# Substitutions in a minibinder against a RidA family protein

The target is a RidA family protein from Pseudomonadota.

Target sequence: MAAGYGWPQSTAVRAGDYVFVSGVVAIDPGTGERVNGTVTSEAHRVFQNLKLVLESAGTSLERMVQVRAMIYDRIEYDALNRVYRQYVPNGPPARTVWSVQIIDAFKVQLDAIAVA

Starting binder sequence: DLGEGPNVTATLELIAPKTLRVIITDPKGSETLEFSLDGFSEQDIRDVVKQGKDLIALMKAPGISKKDQVENMQDMMSQATEEAARRAAARAAQ

This is the structural model for those sequences.
């Protein structure tokens, strides 16, 4: 995770009944290395990383209430959704999806808010 | 372990000369996918093999069905093929 390396952000912040998670990208959580790839491969790693952060904060993917999803190109929207459904199959959170250039050439980035 | 939860496994191998084979197996059987790597550079092939292996490792999580794994591999390969084609076109333009 990038938190604590001189960047002005926390990995996650608990405020009241909610956990706010900073943008998650396809980084290997054990080494900190970037694992850039296709939208599908990055999305899977992003969800696994998000799951780890939420669980370490005492919550889970199933308790998310808001997700902001960023993809590098609109054409990948359907591929993002196919991965998304595998991780959030029931009662999905509120979601906005943007097409945007992401730092370090990542193709997928998510942030999230979950109930604690 | 008694095999609780989803029992989906997958193997990925590069077969001669430029085909990526993925076999996805659950208790009801196996599905074999073969993808052409025509037009991939050597670097593109290394990248897609690595991505495929990473994807297989990440998708051992509960809730990922054989159907989901097939779809994930098809999506990844479609994306990788488009990217390889774009890189080949860019090289030809130089």
């Amino acid at each position: 995770m990038a938190a604590g390396y001189g960047w002005p952000q926390s990995t996650a912040v608990r405020a009241g009944d909610y956990v706010f998670v900073s943008g998650v990208v396809a980084i290997d959580p054990g080494t900190g290395e970037r694992v850039n790839g296709t939208v599908t491969s990055e999305a899977h790693r992003v969800f696994q990383n998000l799951k780890l952060v939420l669980e370490s904060a005492g919550t889970s993917l199933e308790r998310m209430v808001q997700v902001r999803a960023m993809i590098y190109d609109r054409i990948e929207y359907d591929a993002l959704n196919r991965v998304y459904r595998q991780y959030v199959p029931n009662g999905p959170p509120a979601r906005t999806v943007w097409s945007v250039q992401i730092i370090d050439a990542f193709k997928v980035q998510l942030d999230a808010i979950a109930v604690a | 372990d008694l095999g609780e939860g989803p029992n989906v496994t997958a193997t990925l191998e590069l077969i001669a000369p430029k085909t990526l084979r993925v076999i996805i197996t659950d208790p009801k059987g196996s599905e074999t996918l073969e993808f052409s790597l025509d037009g991939f550079s050597e670097q593109d092939i290394r990248d897609v093999v690595k991505q495929g292996k990473d994807l297989i490792a990440l998708m051992k999580a509960p809730g990922i069905s054989k159907k989901d794994q097939v779809e994930n591999m098809q999506d990844m390969m479609s994306q990788a093929t488009e990217e390889a084609a774009r890189r080949a076109a860019a090289r030809a333009a130089q």

All structures and effects on binding described here are computed predictions, not laboratory measurements.

## 1. I64P and Q79V

Binder I64, in a loop, only grazes target Q86. Binder Q79, on helix 2, lies against target T38 and hydrogen-bonds to T38, T40 and the backbone of V39 and T40. Set against the starting sequence, the I64P/Q79V variant is predicted to be a far weaker binder. It has no reliable placement on the target. Valine cannot make glutamine's side-chain hydrogen bonds, and proline may distort the loop, so either could be responsible.

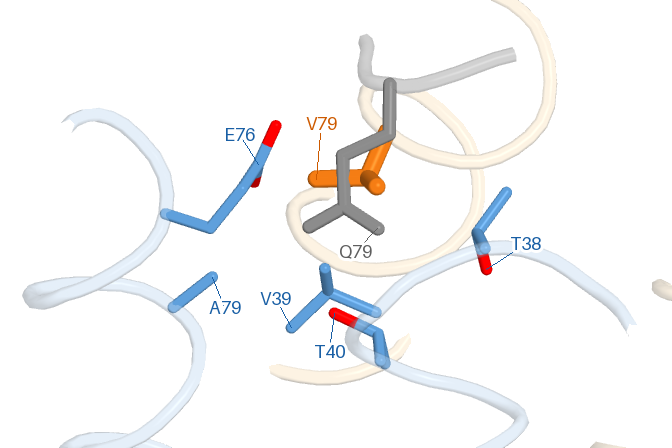
Q79V laid onto the earlier design's pose near target T38, V39 and T40, with the old side chain gray, the new one orange and target residues blue. Dashes in these pictures mark polar contacts in a single prediction; the discussion ignores those that don't recur across predictions.

## 2. Q79N

Q79N shortens by one carbon the binder side chain that reaches target T38, V39 and T40. With this substitution, predicted binding weakens sharply. Again no convincing complex forms. Since the amide is retained, the likely problem is reach: asparagine may stop short of the target backbone.

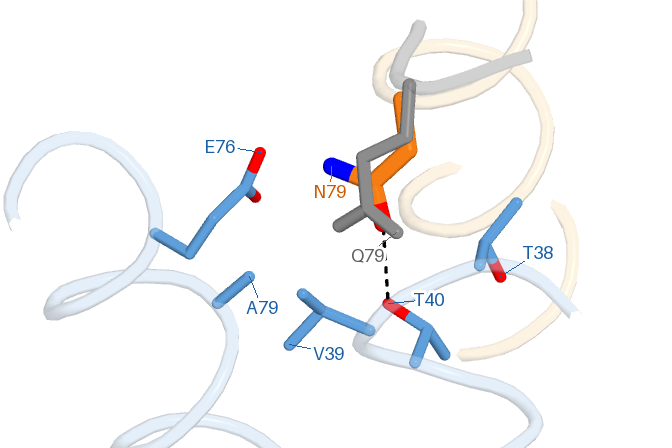
Q79N beside target T38, V39 and T40.

## 3. D54L

Binder D54, on helix 1, forms a salt bridge with target R45. In the computational screen, D54L is predicted to weaken binding. The binder's position becomes uncertain, plausibly because leucine offers the arginine no countercharge. The starting design remains the parent sequence.

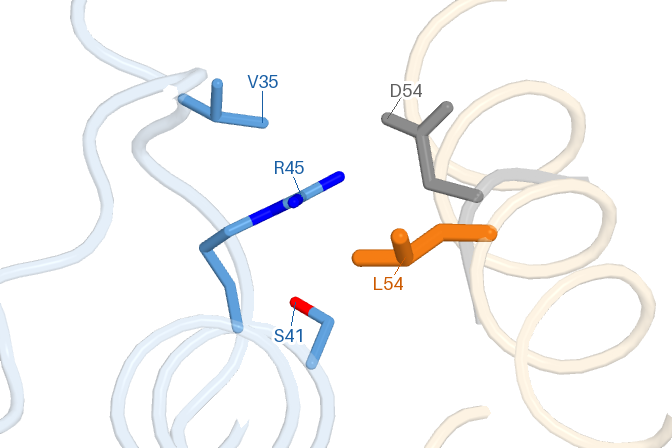
D54L with target V35, S41 and R45.

## 4. Q51E

On helix 1, binder Q51 rests on target G37 and hydrogen-bonds to S41 and to both the side chain and backbone of T38. When Q51E is tried, modelled binding rises steeply. Glutamate keeps those interactions and adds packing against T38 and S41, although binder L58 loses contact with target H44. This site is the start of a target helix, where backbone amides and hydroxyls often welcome a negative charge, which probably explains the gain. Q51E is carried forward.

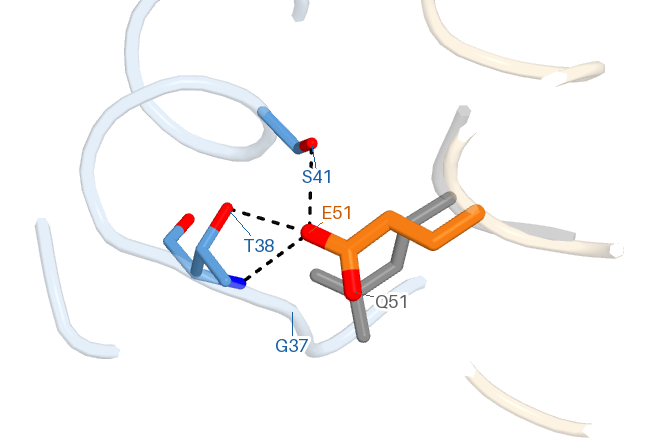
Q51E against target G37, T38 and S41.

## 5. E51L and P62R

E51L replaces the binder glutamate at target G37, T38 and S41, while P62R replaces a helix 1 proline lying on target Y87. Between this variant and the parent sequence, the variant is expected to bind far more weakly. No dependable pose emerges. Leucine's inability to accept side-chain hydrogen bonds is a likely cause, though a bulky arginine at position 62 may contribute.

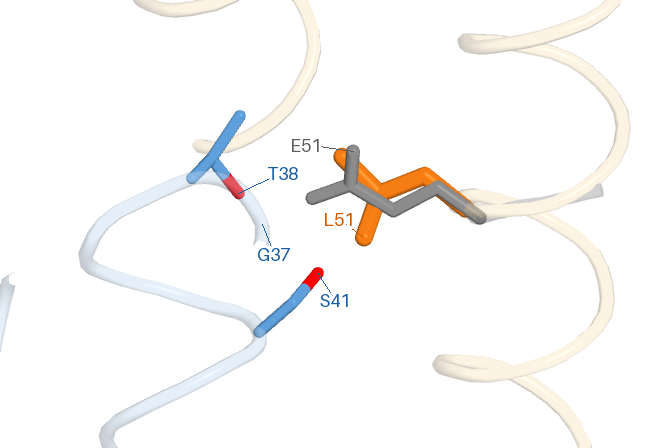
E51L laid onto the earlier design's pose, with target G37, T38 and S41.

## 6. E83R

In the parent sequence, binder E83 on helix 2 makes only glancing contact with target T38 and K107. Predicted engagement of the target wanes with E83R. The arginine brushes target G37 and T38, while binder E51 loses its hydrogen bonds to the T38 and S41 side chains and its packing on T38. The charge reversal may be unwelcome near target K107, and it appears to disturb the neighbouring polar site.

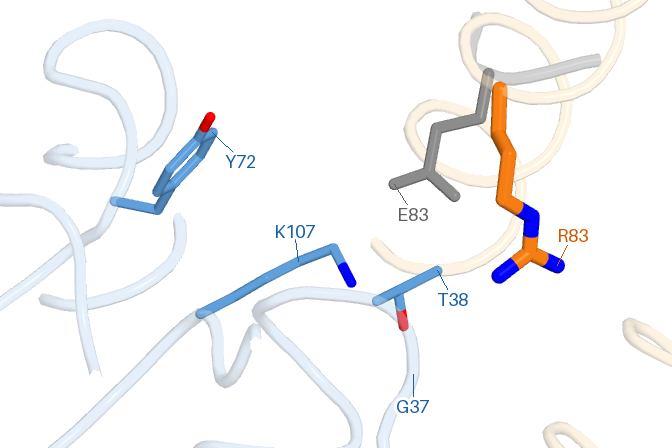
E83R near target G37, T38 and K107.

## 7. V8T and E82R

Neither binder V8, in a loop, nor binder E82, on helix 2, touches the target consistently. The V8T/E82R variant, set against the parent sequence, is a stronger binder in the prediction. The new arginine forms a salt bridge with target E76, while T8 stays out of the interface. Binder L58 trades packing on target Q48 for H44, binder Q79 meets target E76, and binder E71 loses a salt bridge to target R85. Replacing an acid near E76 is the likelier source of the gain, though it is not tested alone. Both substitutions are kept.

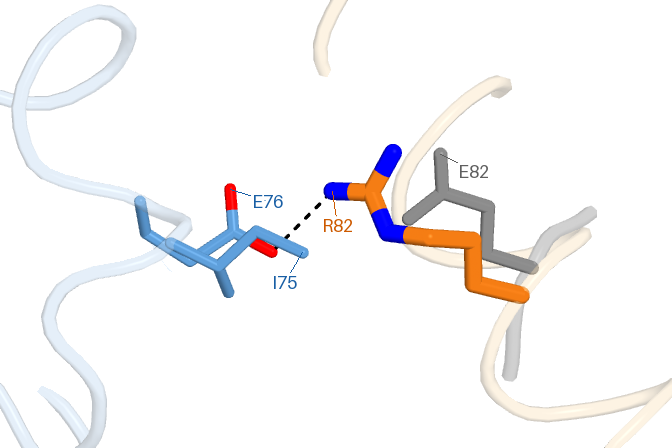
E82R beside target I75 and E76.

## 8. P62A, S78R and Q79E

Binder P62 and S78, on helices 1 and 2, have no steady partners in the parent sequence. Binder Q79 touches target T38 and E76 and hydrogen-bonds to V39 and T40. With P62A, S78R and Q79E, computed binding improves.

Binder A62 settles on target Y87, and binder R78 pairs with target E76, despite lying near target R82. Binder E79 keeps the bond to the V39 backbone and exchanges those to T40 for a hydrogen bond to target Y72 and a salt bridge to K107, though it sits close to the acidic E76. Packing on target T40 and H44 also shifts from binder N72 and D75 toward L55, M59 and I64. The new charge pairs may outweigh the repulsions, but no single substitution can be credited. All three enter the parent sequence.

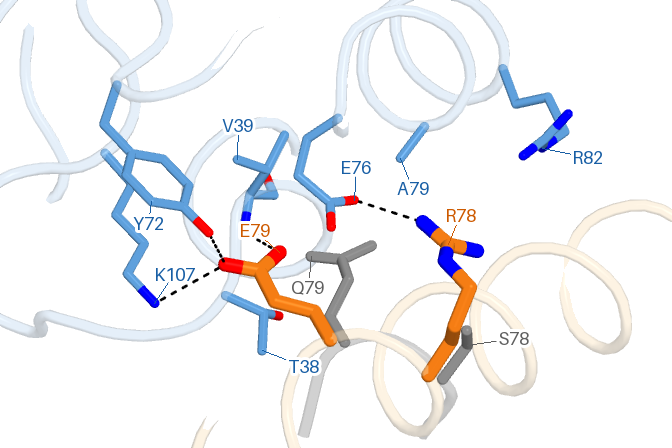
Q79E and S78R among target T38, V39, Y72, E76, R82 and K107.

## 9. I64M, A80I and R82E

Binder I64 now contacts target H44 and Q86, and A80 on helix 2 skims target T38. Binder R82 lies on target I75 and pairs with E76. The screen predicts that I64M, A80I and R82E together weaken binding. M64 keeps the same partners and I80 packs against T38, but E82 puts a negative charge beside target E76. That repulsion is a reasonable suspect, although other contacts change too, including a lost hydrogen bond from binder N72 to target Q86.

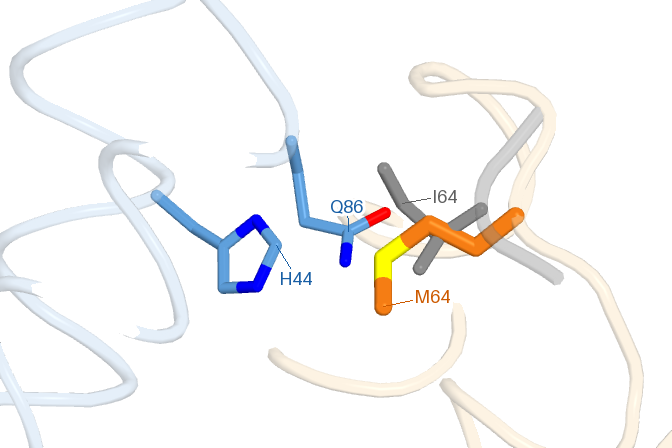
I64M with target H44 and Q86.

## 10. E51S and L55N

Binder E51 occupies the site formed by target G37, T38 and S41, and one helical turn along, L55 covers target T40 and H44. On trying E51S with L55N, binding drops steeply in the model. Serine still hydrogen-bonds to T38 and S41 but loses glutamate's packing and charge. Asparagine contacts T40 and S41 and bonds to the S41 backbone, leaving H44. Hydrogen bonds alone seem insufficient here: the acid, the hydrophobic cover or both probably matter.

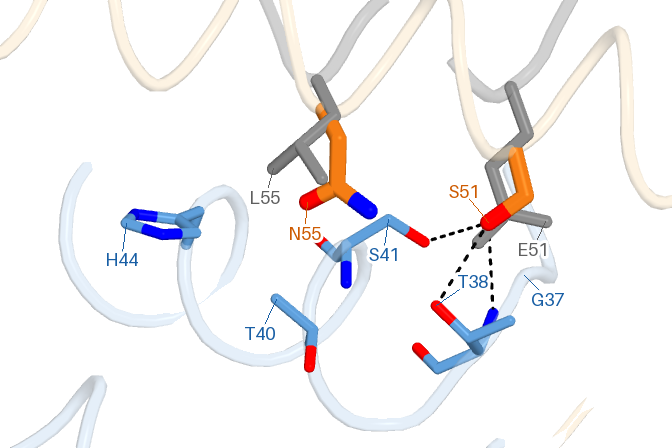
E51S and L55N facing target T38, T40, S41 and H44.

## 11. D1S, E51D and N72F

Binder D1 has no regular partner, and E51 holds target G37, T38 and S41. Binder N72, on helix 2, touches target T40 and hydrogen-bonds to H44 and Q86. The D1S/E51D/N72F variant and the parent sequence are expected to bind about equally. D51 preserves the charge and hydrogen bonds, and S1 scarcely reaches the target. F72 spreads across target T40, H44, R82, V83 and Q86, so aromatic packing may compensate for the lost polar bonds. The parent sequence stays unchanged.

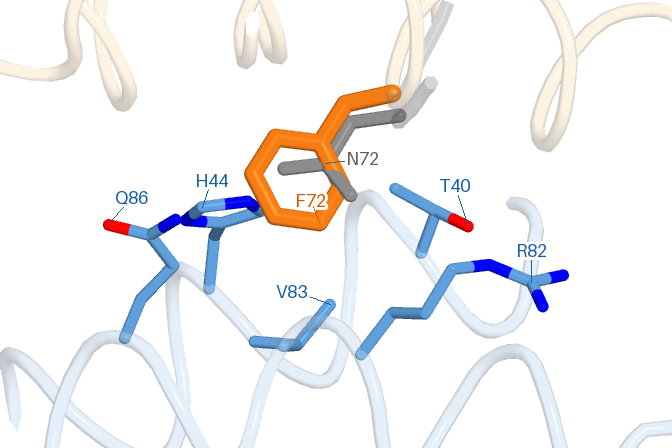
N72F among target T40, H44, R82, V83 and Q86.

## 12. D68P

Binder D68, on helix 2, makes a salt bridge with target R85 and leans on Q86. Modelled engagement of the target falls away sharply with D68P. The variant cannot be placed with confidence. Proline removes both the charge and a backbone amide hydrogen, so it may unsettle the helix as well as break the salt bridge.

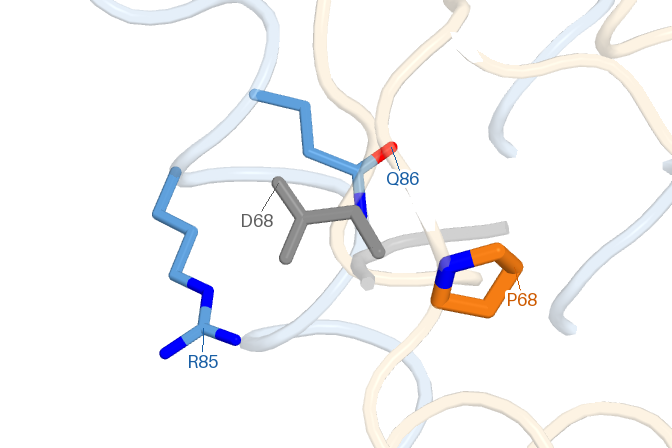
D68P laid onto the earlier design's pose, beside target R85 and Q86.

## 13. A80M and R82Y

Binder A80 lightly touches target T38, while binder R82 contacts target I75 and pairs with E76. Compared with the parent sequence, the A80M/R82Y variant is predicted to be a roughly equivalent binder, and it is not kept. M80 packs against T38, and Y82 finds no lasting partner. Together with trials 7 and 9, this suggests that avoiding an acid at binder position 82 matters more than making the salt bridge, although methionine could be masking a loss.

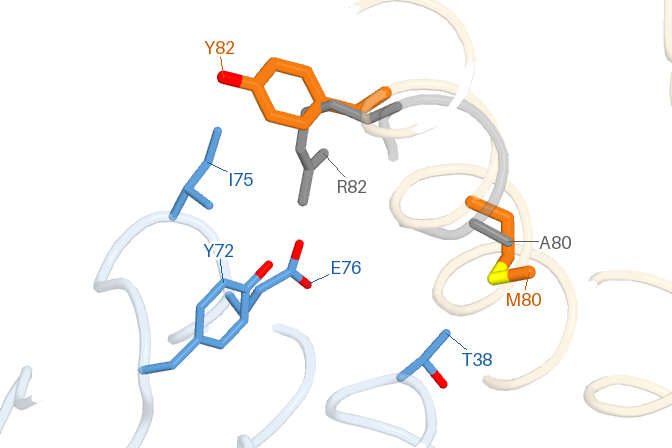
R82Y and A80M near target T38, I75 and E76.

## 14. E79Q

E79Q restores glutamine where the binder's glutamate touches target T38 and E76 and bonds to V39, Y72 and K107. With this reversal, predicted binding holds steady. Glutamine gives up Y72 and K107 but recovers the hydrogen bonds to target T40 and removes the like charge beside E76. The two arrangements seem comparable, which suggests that the gain in trial 8 owes more to P62A, S78R or both. The parent sequence retains E79.

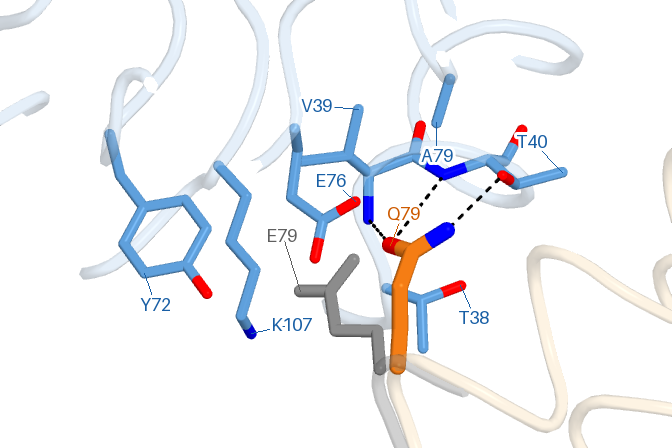
E79Q with target V39, T40, Y72, E76 and K107.

## 15. A57Q and Q69F

Binder A57 on helix 1 and Q69 on helix 2 both lack stable target contacts. In the screen, A57Q with Q69F is predicted to leave binding essentially unchanged. Neither new side chain engages the target, which probably explains the indifference, though binder N72 picks up packing on target H44. Neither substitution is carried forward.

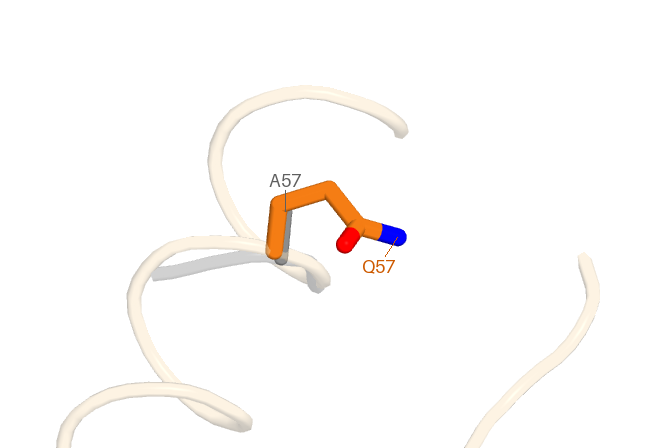
A57Q, with no target residue close enough to be drawn.

## 16. L2T, E51D and E79Q

Binder L2 lies in a loop without a steady partner. Binder E51 bonds to target T38 and S41, and binder E79 to target V39, Y72 and K107. When L2T, E51D and E79Q are tried, computed binding stays level. T2 remains uninvolved, D51 keeps the hydrogen bonds, and Q79 bonds to target V39, T40 and E76. Salt bridges also appear from binder D54 to target R45 and from binder R82 to target D73. As in trial 11, either acid seems to serve at position 51. The parent sequence stands.

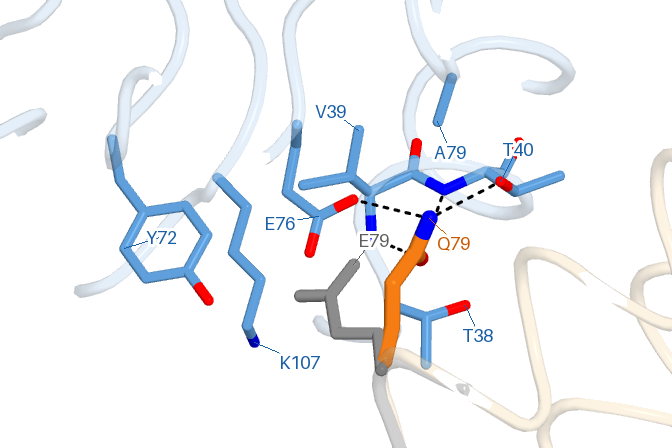
E79Q beside target T38, V39, T40 and E76.

## 17. N72H

N72H puts a ring where the binder's asparagine touches target T40 and hydrogen-bonds to H44 and Q86. Variant and parent sequence are predicted to bind about the same. Histidine keeps the Q86 bond and packs against target T40, H44, R82, V83 and Q86, while H44 loses both that hydrogen bond from position 72 and its contact with binder I64. Broader packing apparently balances these losses, and the substitution is not adopted.

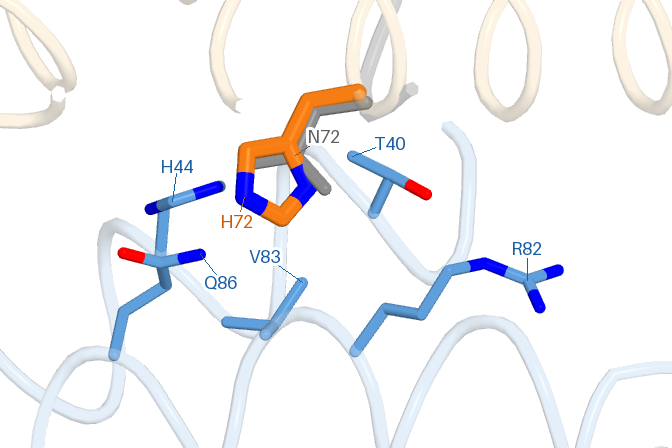
N72H among target T40, H44, R82, V83 and Q86.

## The final design and what the target favors

The best design is the variant from trial 8, carrying V8T, Q51E, P62A, S78R, Q79E and E82R. It is predicted to bind far better than the start, with a confidently modelled interface.

Final binder sequence: DLGEGPNTTATLELIAPKTLRVIITDPKGSETLEFSLDGFSEQDIRDVVKEGKDLIALMKAAGISKKDQVENMQDMMREATREAARRAAARAAQ

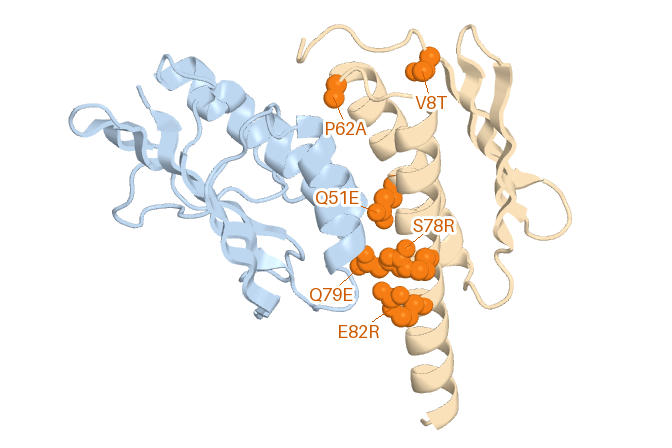
The whole final complex, with the target pale blue, the binder pale orange and side chains that differ from the start as orange spheres.

The predictions favor a binder that holds the target's G37 to S41 segment through two polar positions. Binder position 51 does best with an acid, and position 79 with the reach of glutamine or glutamate. Alongside them, hydrophobic binder residues L55, L58, M59 and I64 surround target H44, with binder A62 on target Y87, though their individual contributions are untested. Binder position 72 accepts asparagine, histidine or, in combination with other substitutions, phenylalanine.

Around this core, the predictions favor complementary charges. Binder D68, E71 and D75 face target R85 and R82, and binder R78 and R82 face target E76, although tyrosine at 82 is tolerated alongside A80M. Binder D54 also seems worth keeping, even though its salt bridge to target R45 comes and goes.

In the binder, the predictions argue against shortening position 79, or placing proline at 68, leucine at 54 or arginine at 83. Less certainly, because the substitutions come in combination, they also disfavor leucine or serine at 51, asparagine at 55 and an acid at 82.